Reading a nanobody interface on an HPr protein

The surface covered by this nanobody is a mostly helical patch on an HPr family phosphocarrier protein from an unclassified Microbacterium. Small and hydrophobic side chains lie there among charged ones.

Target sequence: MMQRRVRITTGHGAHARPVAELARLALGHSRPIILTTERGERVDLTSILAVMDLGLNEGETVVLETAPSATAGAVLDAMADVLAPSQRPR

Starting nanobody: QVQLVESGGGLVQPGGRLRLSCAASGFTSKIYMMQWYRQSPGTERELVAAIRIRDGKTDYGDSVKGRFTISRDNAKTTVYLEMNSLKPEDTATYYCSAITPRGFYWGRGTQVTVSS

The two are predicted to dock like this:
Amino acid sequence: MMQRRVRITTGHGAHARPVAELARLALGHSRPIILTTERGERVDLTSILAVMDLGLNEGETVVLETAPSATAGAVLDAMADVLAPSQRPR
Amino acid sequence: QVQLVESGGGLVQPGGRLRLSCAASGFTSKIYMMQWYRQSPGTERELVAAIRIRDGKTDYGDSVKGRFTISRDNAKTTVYLEMNSLKPEDTATYYCSAITPRGFYWGRGTQVTVSS
Repeated sequence: MMQRRVRITTGHGAHARPVAELARLALGHSRPIILTTERGERVDLTSILAVMDLGLNEGETVVLETAPSATAGAVLDAMADVLAPSQRPR
Repeated sequence: QVQLVESGGGLVQPGGRLRLSCAASGFTSKIYMMQWYRQSPGTERELVAAIRIRDGKTDYGDSVKGRFTISRDNAKTTVYLEMNSLKPEDTATYYCSAITPRGFYWGRGTQVTVSS
């Protein structure tokens, strides 16, 4: 599995806009992308409601993971920019 | 208005070559990767080639390795697909795609037909 750890810097958690952007990226990707919280909660990023129900906050770290593929790295980088625009990349 | 515009498709004989172009315009956010997909009737869309915009790293579908080459211009606004040694099974609609923080973007596609 390919992974990316992201510390959330976008303000005040899972607003509908960042969640919709993550869902859009996840829907465009050919493999599932799973978000895991510090609390061990795991959700599929195509489910906007499930992601919003997590109540993600600024300062939390999440792990994004998906099966390796030609586009996986680029999708995870884009998602990291959605959640942490100033923490680009590595 | 964000656009991806493909060109260069057409009819070609087996063993022939074509060059596809994809011009990106109107993008205000970072493009992480651009790629070519193809789809023929009755099949699932498949990845043909991808190029990471940051450093130009490429990847290819197994069925086209060694025959197709993806590249980009220095301004990183146009990507190309050089298609050599074309076979009838390469017949498909070829779509350009780009990955940004706002999602996947798709062109309208260009038809490539390889036939005697």

Numbering runs sequentially along each chain, without an antibody numbering scheme. One target helix carries R17, E21, R24, L25 and G28, followed by H29 in a loop. Another carries T71, A74, V75, D77, A78, D81 and V82, just after A70. The binder begins with K30, Y32 and M33 of CDR1 against this second stretch, D59 of CDR2 on A70, and I99, R102 and F104 of CDR3 spread across both helices.

All structures and outcomes here are computed predictions, not measurements. Each round applies swaps to the binder and compares the result with the reference, the best design so far.

In round 1, Y32D is predicted to underperform the reference by a wide margin. The CDR1 tyrosine lies on target A74, D77, A78 and D81 and hydrogen-bonds to D81, whereas the aspartate variant has no reliable pose. Losing the ring while placing a negative charge beside target acids is a likely cause.

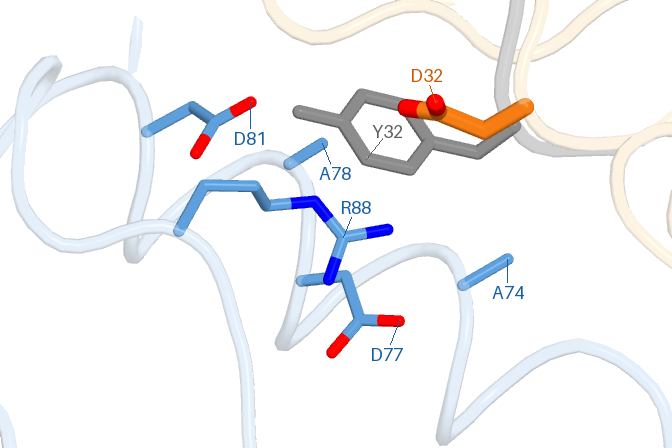
Y32D overlaid on the reference pose, with the old side chain gray, the new one orange, and target A74, D77, A78 and D81 blue. Here and below, any dashes link polar atoms that lie close in one sampled model; a bond that most other predictions lack is treated as absent in the text.

Under D59S+P101R, in round 2, predicted binding is far better. In CDR3, P101 only grazes the target, while arginine forms a salt bridge with E21 and rests on V82. In CDR2, serine gives up most of the contact D59 has with target A70. The new charge pair is a plausible source of the gain, though the swaps are not tested separately. Both enter the reference.

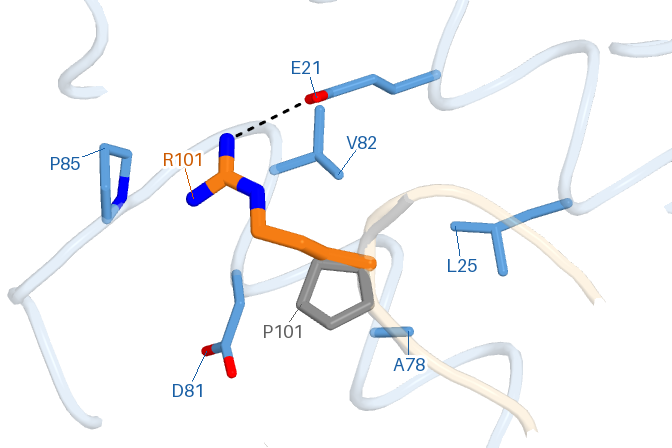
P101R with target E21, D81 and V82.

For this binder, Y32F in round 3 is predicted to help binding. Phenylalanine stays on target D77, A78 and D81, losing the A74 contact and the hydrogen bond, while binder R101 gains a salt bridge with D81. Removing the hydroxyl may free that acid for the arginine. F32 is carried forward.

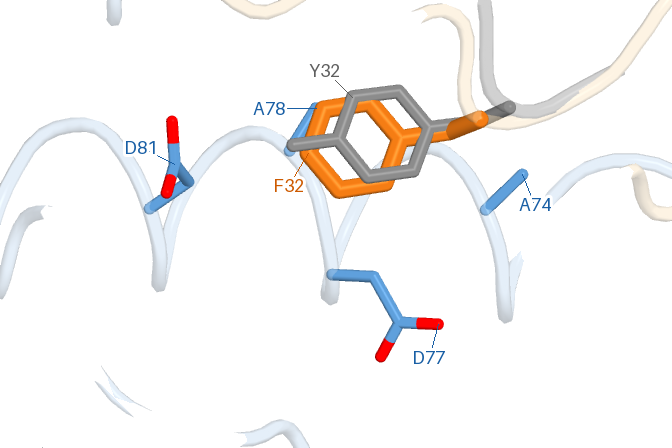
Y32F with target A74, D77, A78 and D81.

Round 4, R101D, falls far below the reference in the prediction. Arginine bridges target E21 and D81, hydrogen-bonds to the D81 backbone and touches V82. With aspartate the model cannot settle on a pose, as one might expect from putting an acid between acids.

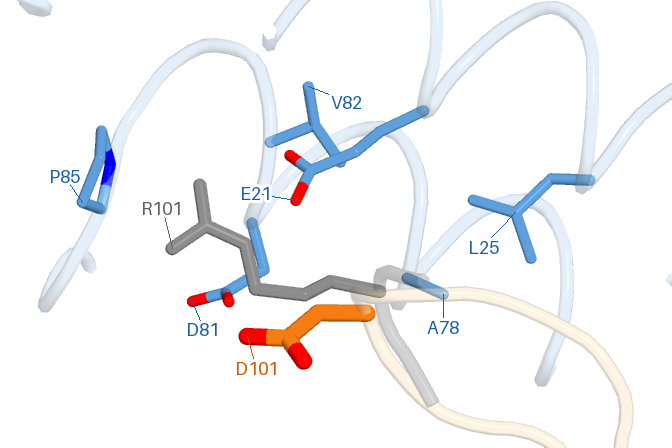
R101D overlaid on the reference pose, near target E21, D81 and V82.

With F32N in round 5, modelled binding is much worse. The ring's packing on target D77, A78 and D81 gives way to an uncertain pose. Asparagine is neutral, so repulsion cannot be the whole story at this position; a small polar side chain probably covers the helix too poorly.

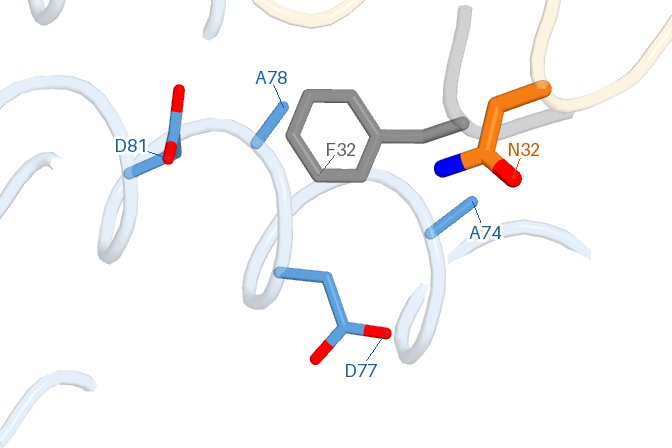
F32N with target A74, D77, A78 and D81.

In round 6, F32I+M33Q+R101P+F104W is predicted to be roughly neutral for binding. Proline forfeits the salt bridges of R101, and I32 shifts from target D81 toward A74. In CDR1, Q33 trades the packing of methionine on target A70 and T71 for a hydrogen bond to the A70 backbone. In CDR3, tryptophan keeps the contacts of F104 with target G28, H29 and V75, adds L25 and T71, and hydrogen-bonds to the L25 backbone. Gains and losses may cancel, and the reference stays.

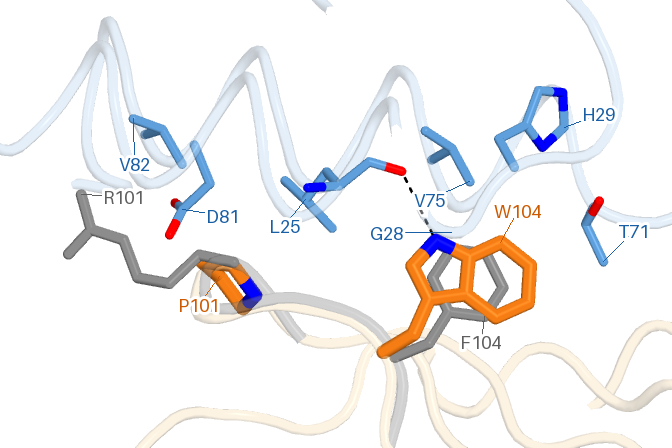
F104W and R101P with target L25, G28, H29, V75 and D81.

Round 7, M33Q+R54D+K57S+F104W, outperforms the reference in the prediction. Q33 and W104 make the same backbone hydrogen bonds as in round 6, now with F32 and R101 intact. Such bonds suit a surface of small residues, where the main chain is accessible. In CDR2, R54 only brushes target D77, and D54, K57 and S57 make no lasting contact. Nearby, binder R52 gains a salt bridge with D77 and packing on A74. No swap can take sole credit, and the whole set joins the reference.

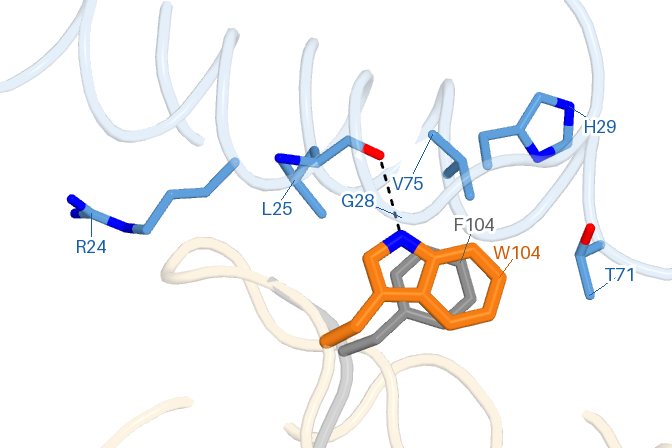
F104W with target L25, G28, H29, T71 and V75.

Under R102D+W104Q, in round 8, computed binding is worse. Glutamine merely skims target G28, giving up the broad footprint of tryptophan. D102 keeps its main-chain hydrogen bond to target R24, but exchanges one like-charge neighbour, R17, for another, E21. Binder R101 also loses its bond to the D81 backbone. The missing ring is the likeliest cost.

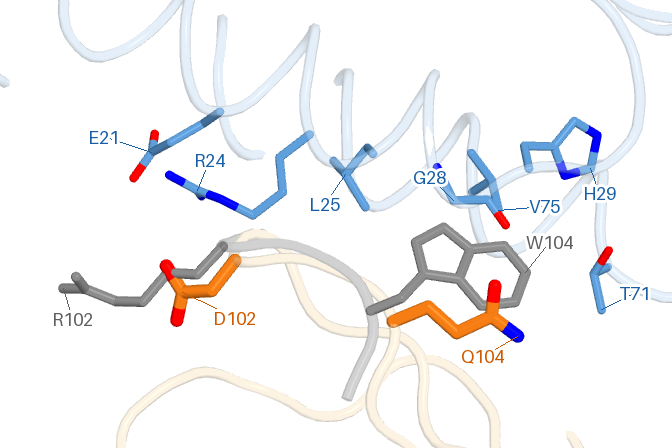
W104Q and R102D with target E21, R24, L25 and G28.

T100H, in round 9, is expected to make little difference to binding. Threonine and histidine alike only graze target L25 and A78, so this CDR3 position seems peripheral. Binder R101 again loses its bond to the D81 backbone, suggesting that this bond alone matters little. The reference is unchanged.

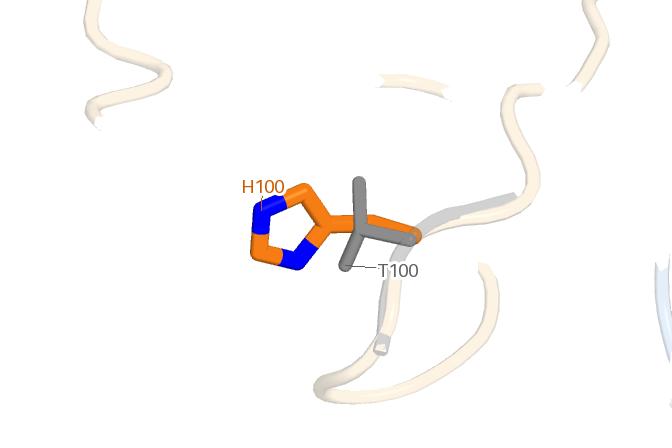
T100H, with no target residue close enough to be drawn.

In round 10, F32Q+A50G+R52P+T100S is predicted to underperform the reference. Q32 touches target A74, D77 and A78 but misses D81, and proline abandons the hold of R52 on A74 and D77. G50 loses a faint contact with target A70, while S100 remains marginal. The lost ring and lost salt bridge could each contribute.

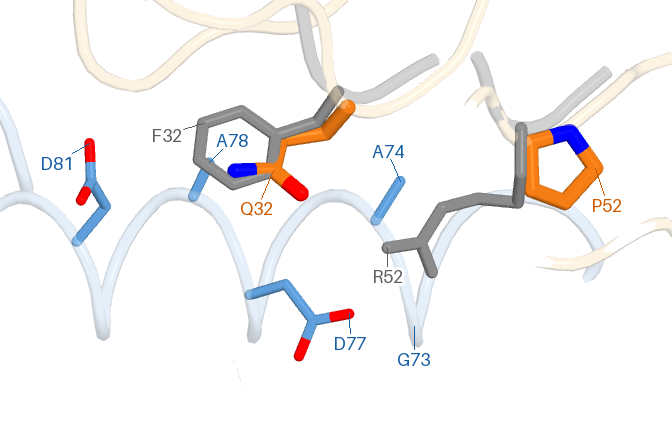
F32Q and R52P with target A74, D77, A78 and D81.

With K30R+F32T+R101P+W104F in round 11, predicted binding is far worse. T32 reaches only target A74, P101 touches A78 and D81 without salt bridges, and F104 lets go of L25 and T71. R30 brings a positive charge near target R88, where K30 has no steady partner in the reference. Unlike round 6, nothing appears to offset the loss of R101.

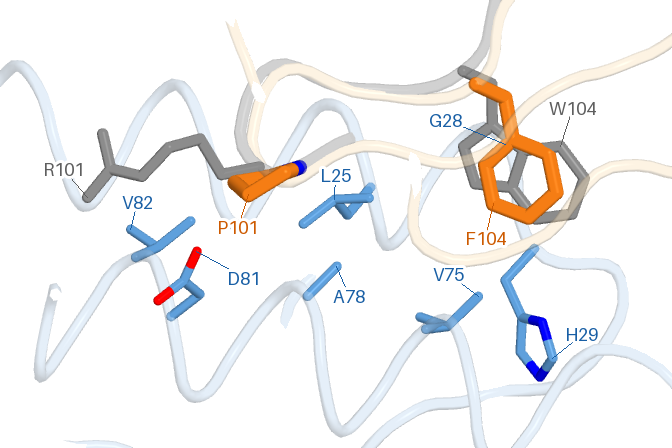
W104F and R101P with target L25, G28, V75, A78 and D81.

For round 12, R52Y+T100I+R101V+W104Y is predicted to hinder binding severely. The set removes the arginines that pair with target E21, D77 and D81 and shrinks the ring at binder position 104. No dependable pose emerges, so the new contacts cannot be read, but hydrophobic side chains are unlikely substitutes for those charge pairs.

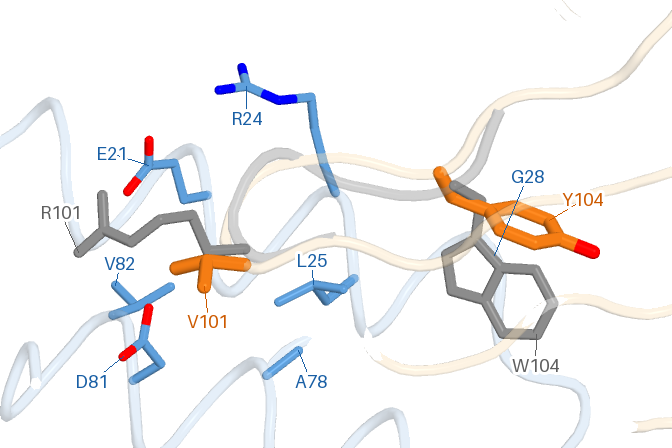
W104Y and R101V overlaid on the reference pose, near target E21, L25, G28 and D81.

Round 13, F32W+Q33L+R52I+R102W, trails the reference badly in the model, with no trustworthy pose. Leucine cannot repeat the hydrogen bond of Q33 to target A70, nor isoleucine the salt bridge of R52 with D77. The tryptophans add bulk at F32 and R102, near target A78 and R24 respectively, but whether they crowd the interface is unresolved.

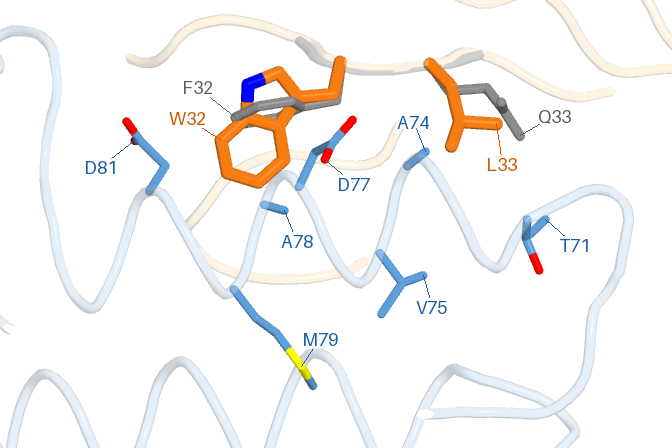
F32W and Q33L overlaid on the reference pose, near target A74, D77, A78 and D81.

Under K30R+F32H+Q33E+R101P, in round 14, computed binding is much worse. H32 stays on target D77 and A78 and gains a hydrogen bond to D81, but P101 has no salt bridges and R30 approaches target R88. E33 keeps target A74 and loses the A70 bond, which makes chemical sense: a carboxylate cannot donate a hydrogen bond as an amide can.

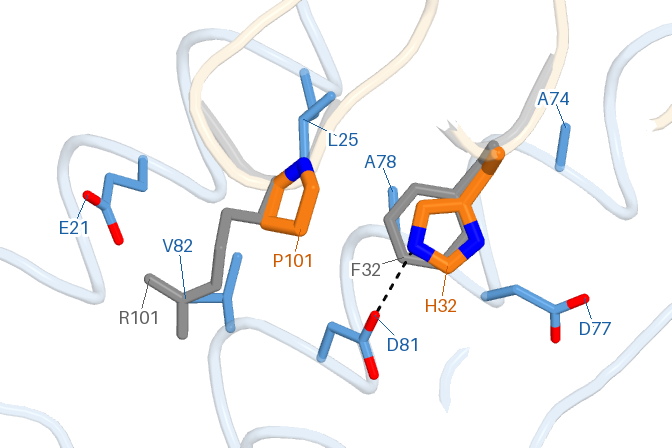
R101P and F32H with target E21, D77, A78 and D81.

In round 15, S59V+I99Q+R101Y+W104R is expected to hinder binding greatly, and the pose is uncertain. S59 has little contact with target A70 to lose. However, I99 normally sits on target T71, A74 and V75, close to the patch W104 covers. Making both polar while removing the charge of R101 probably undermines most of the CDR3 grip.

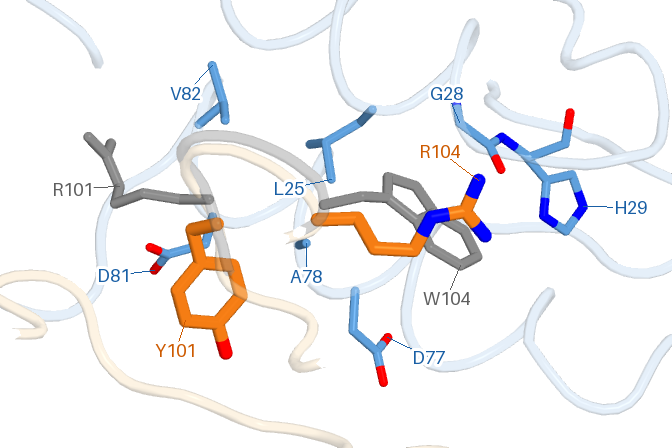
W104R and R101Y overlaid on the reference pose, near target L25, G28, H29 and D81.

Round 16, R102Y+W104G, is predicted to fall short of the reference. Y102 leans on target E21 and avoids the like charge of R17, but loses the main-chain bond to R24. Glycine leaves the tryptophan's patch uncovered. The contacts do not fully explain why so drastic a removal costs less than several other sets, though keeping F32, R52 and R101 may help.

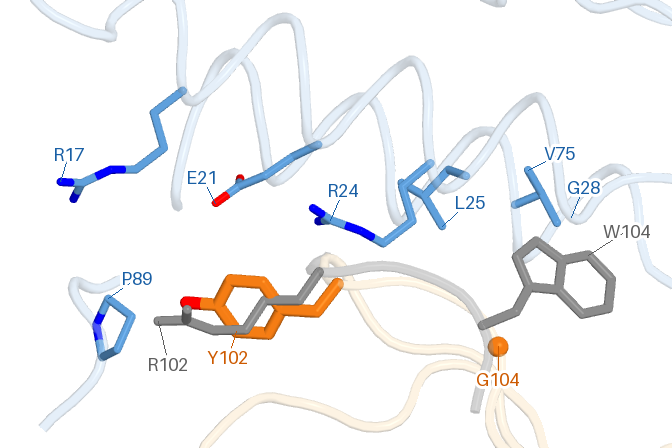
W104G and R102Y with target R17, E21, R24, L25 and V75.

With K30Y+Q33Y+R52L+W104S in round 17, modelled binding is far worse and no convincing pose appears. K30 has no steady contact to surrender, but the other swaps remove side chains that bond to target A70, D77 and L25. Their combined loss is a reasonable explanation.

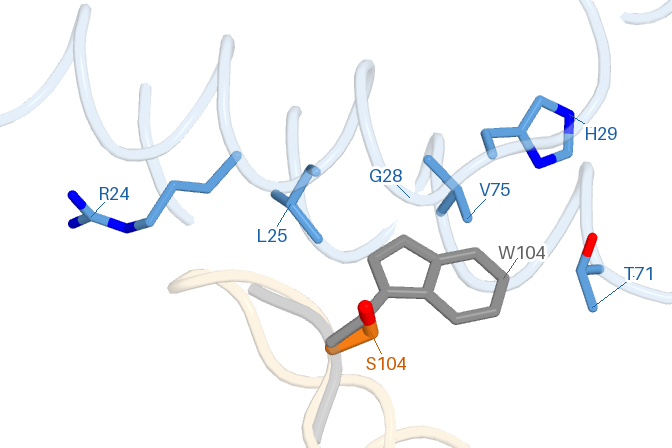
W104S overlaid on the reference pose, near target L25, G28, H29 and V75.

For round 18, F32I+R52L+R101I+G103I is predicted to hinder binding heavily, leaving the pose unresolved. I32 appears in the neutral set of round 6, but here both arginines serving target E21, D77 and D81 are gone. Isoleucine also replaces a CDR3 glycine that skims target R24 and L25, which might strain the loop.

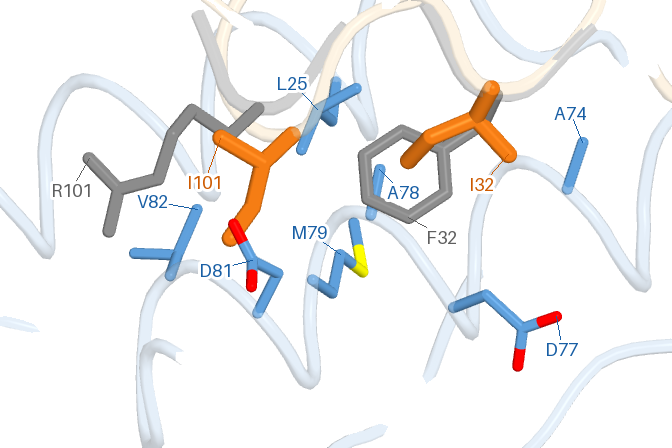
R101I and F32I overlaid on the reference pose, near target D77, A78, D81 and V82.

The best design overall is the reference from round 7, carrying Y32F+M33Q+R54D+K57S+D59S+P101R+F104W. It is predicted to bind far better than the start, with a confidently modelled interface.

Final nanobody: QVQLVESGGGLVQPGGRLRLSCAASGFTSKIFQMQWYRQSPGTERELVAAIRIDDGSTSYGDSVKGRFTISRDNAKTTVYLEMNSLKPEDTATYYCSAITRRGWYWGRGTQVTVSS

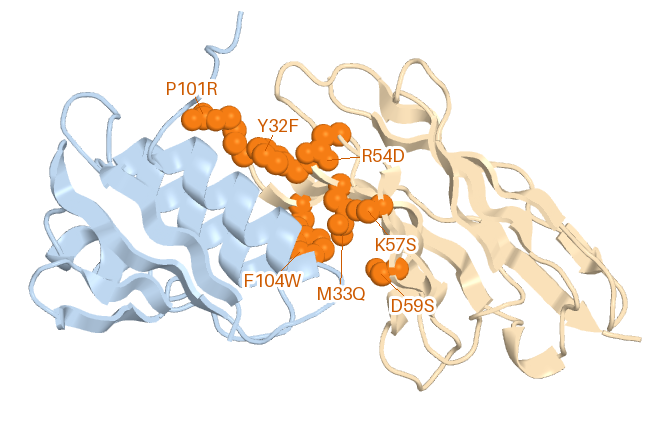
The whole final complex, with the target pale blue, the binder pale orange, and side chains that differ from the start as orange spheres.

On this target, the predictions favor positive charge facing the acids and rings covering the helices. Single swaps support phenylalanine at binder position 32, over target D77, A78 and D81, and show that R101, between E21 and D81, is far preferable to an acid. Combined swaps suggest tryptophan at binder position 104 for the patch around L25, G28 and V75, glutamine at 33 for the A70 backbone, and arginine at 52 for D77. Hydrophobic I99 also lies on target V75, and the main chain of R102 bonds to R24, though neither is tested alone. Binder position 100 tolerates histidine.

The predictions disfavor acids at binder positions 32 and 101, small polar side chains at 32, sets that take the tryptophan from 104, and sets that trade several salt bridges and hydrogen bonds for hydrophobic bulk.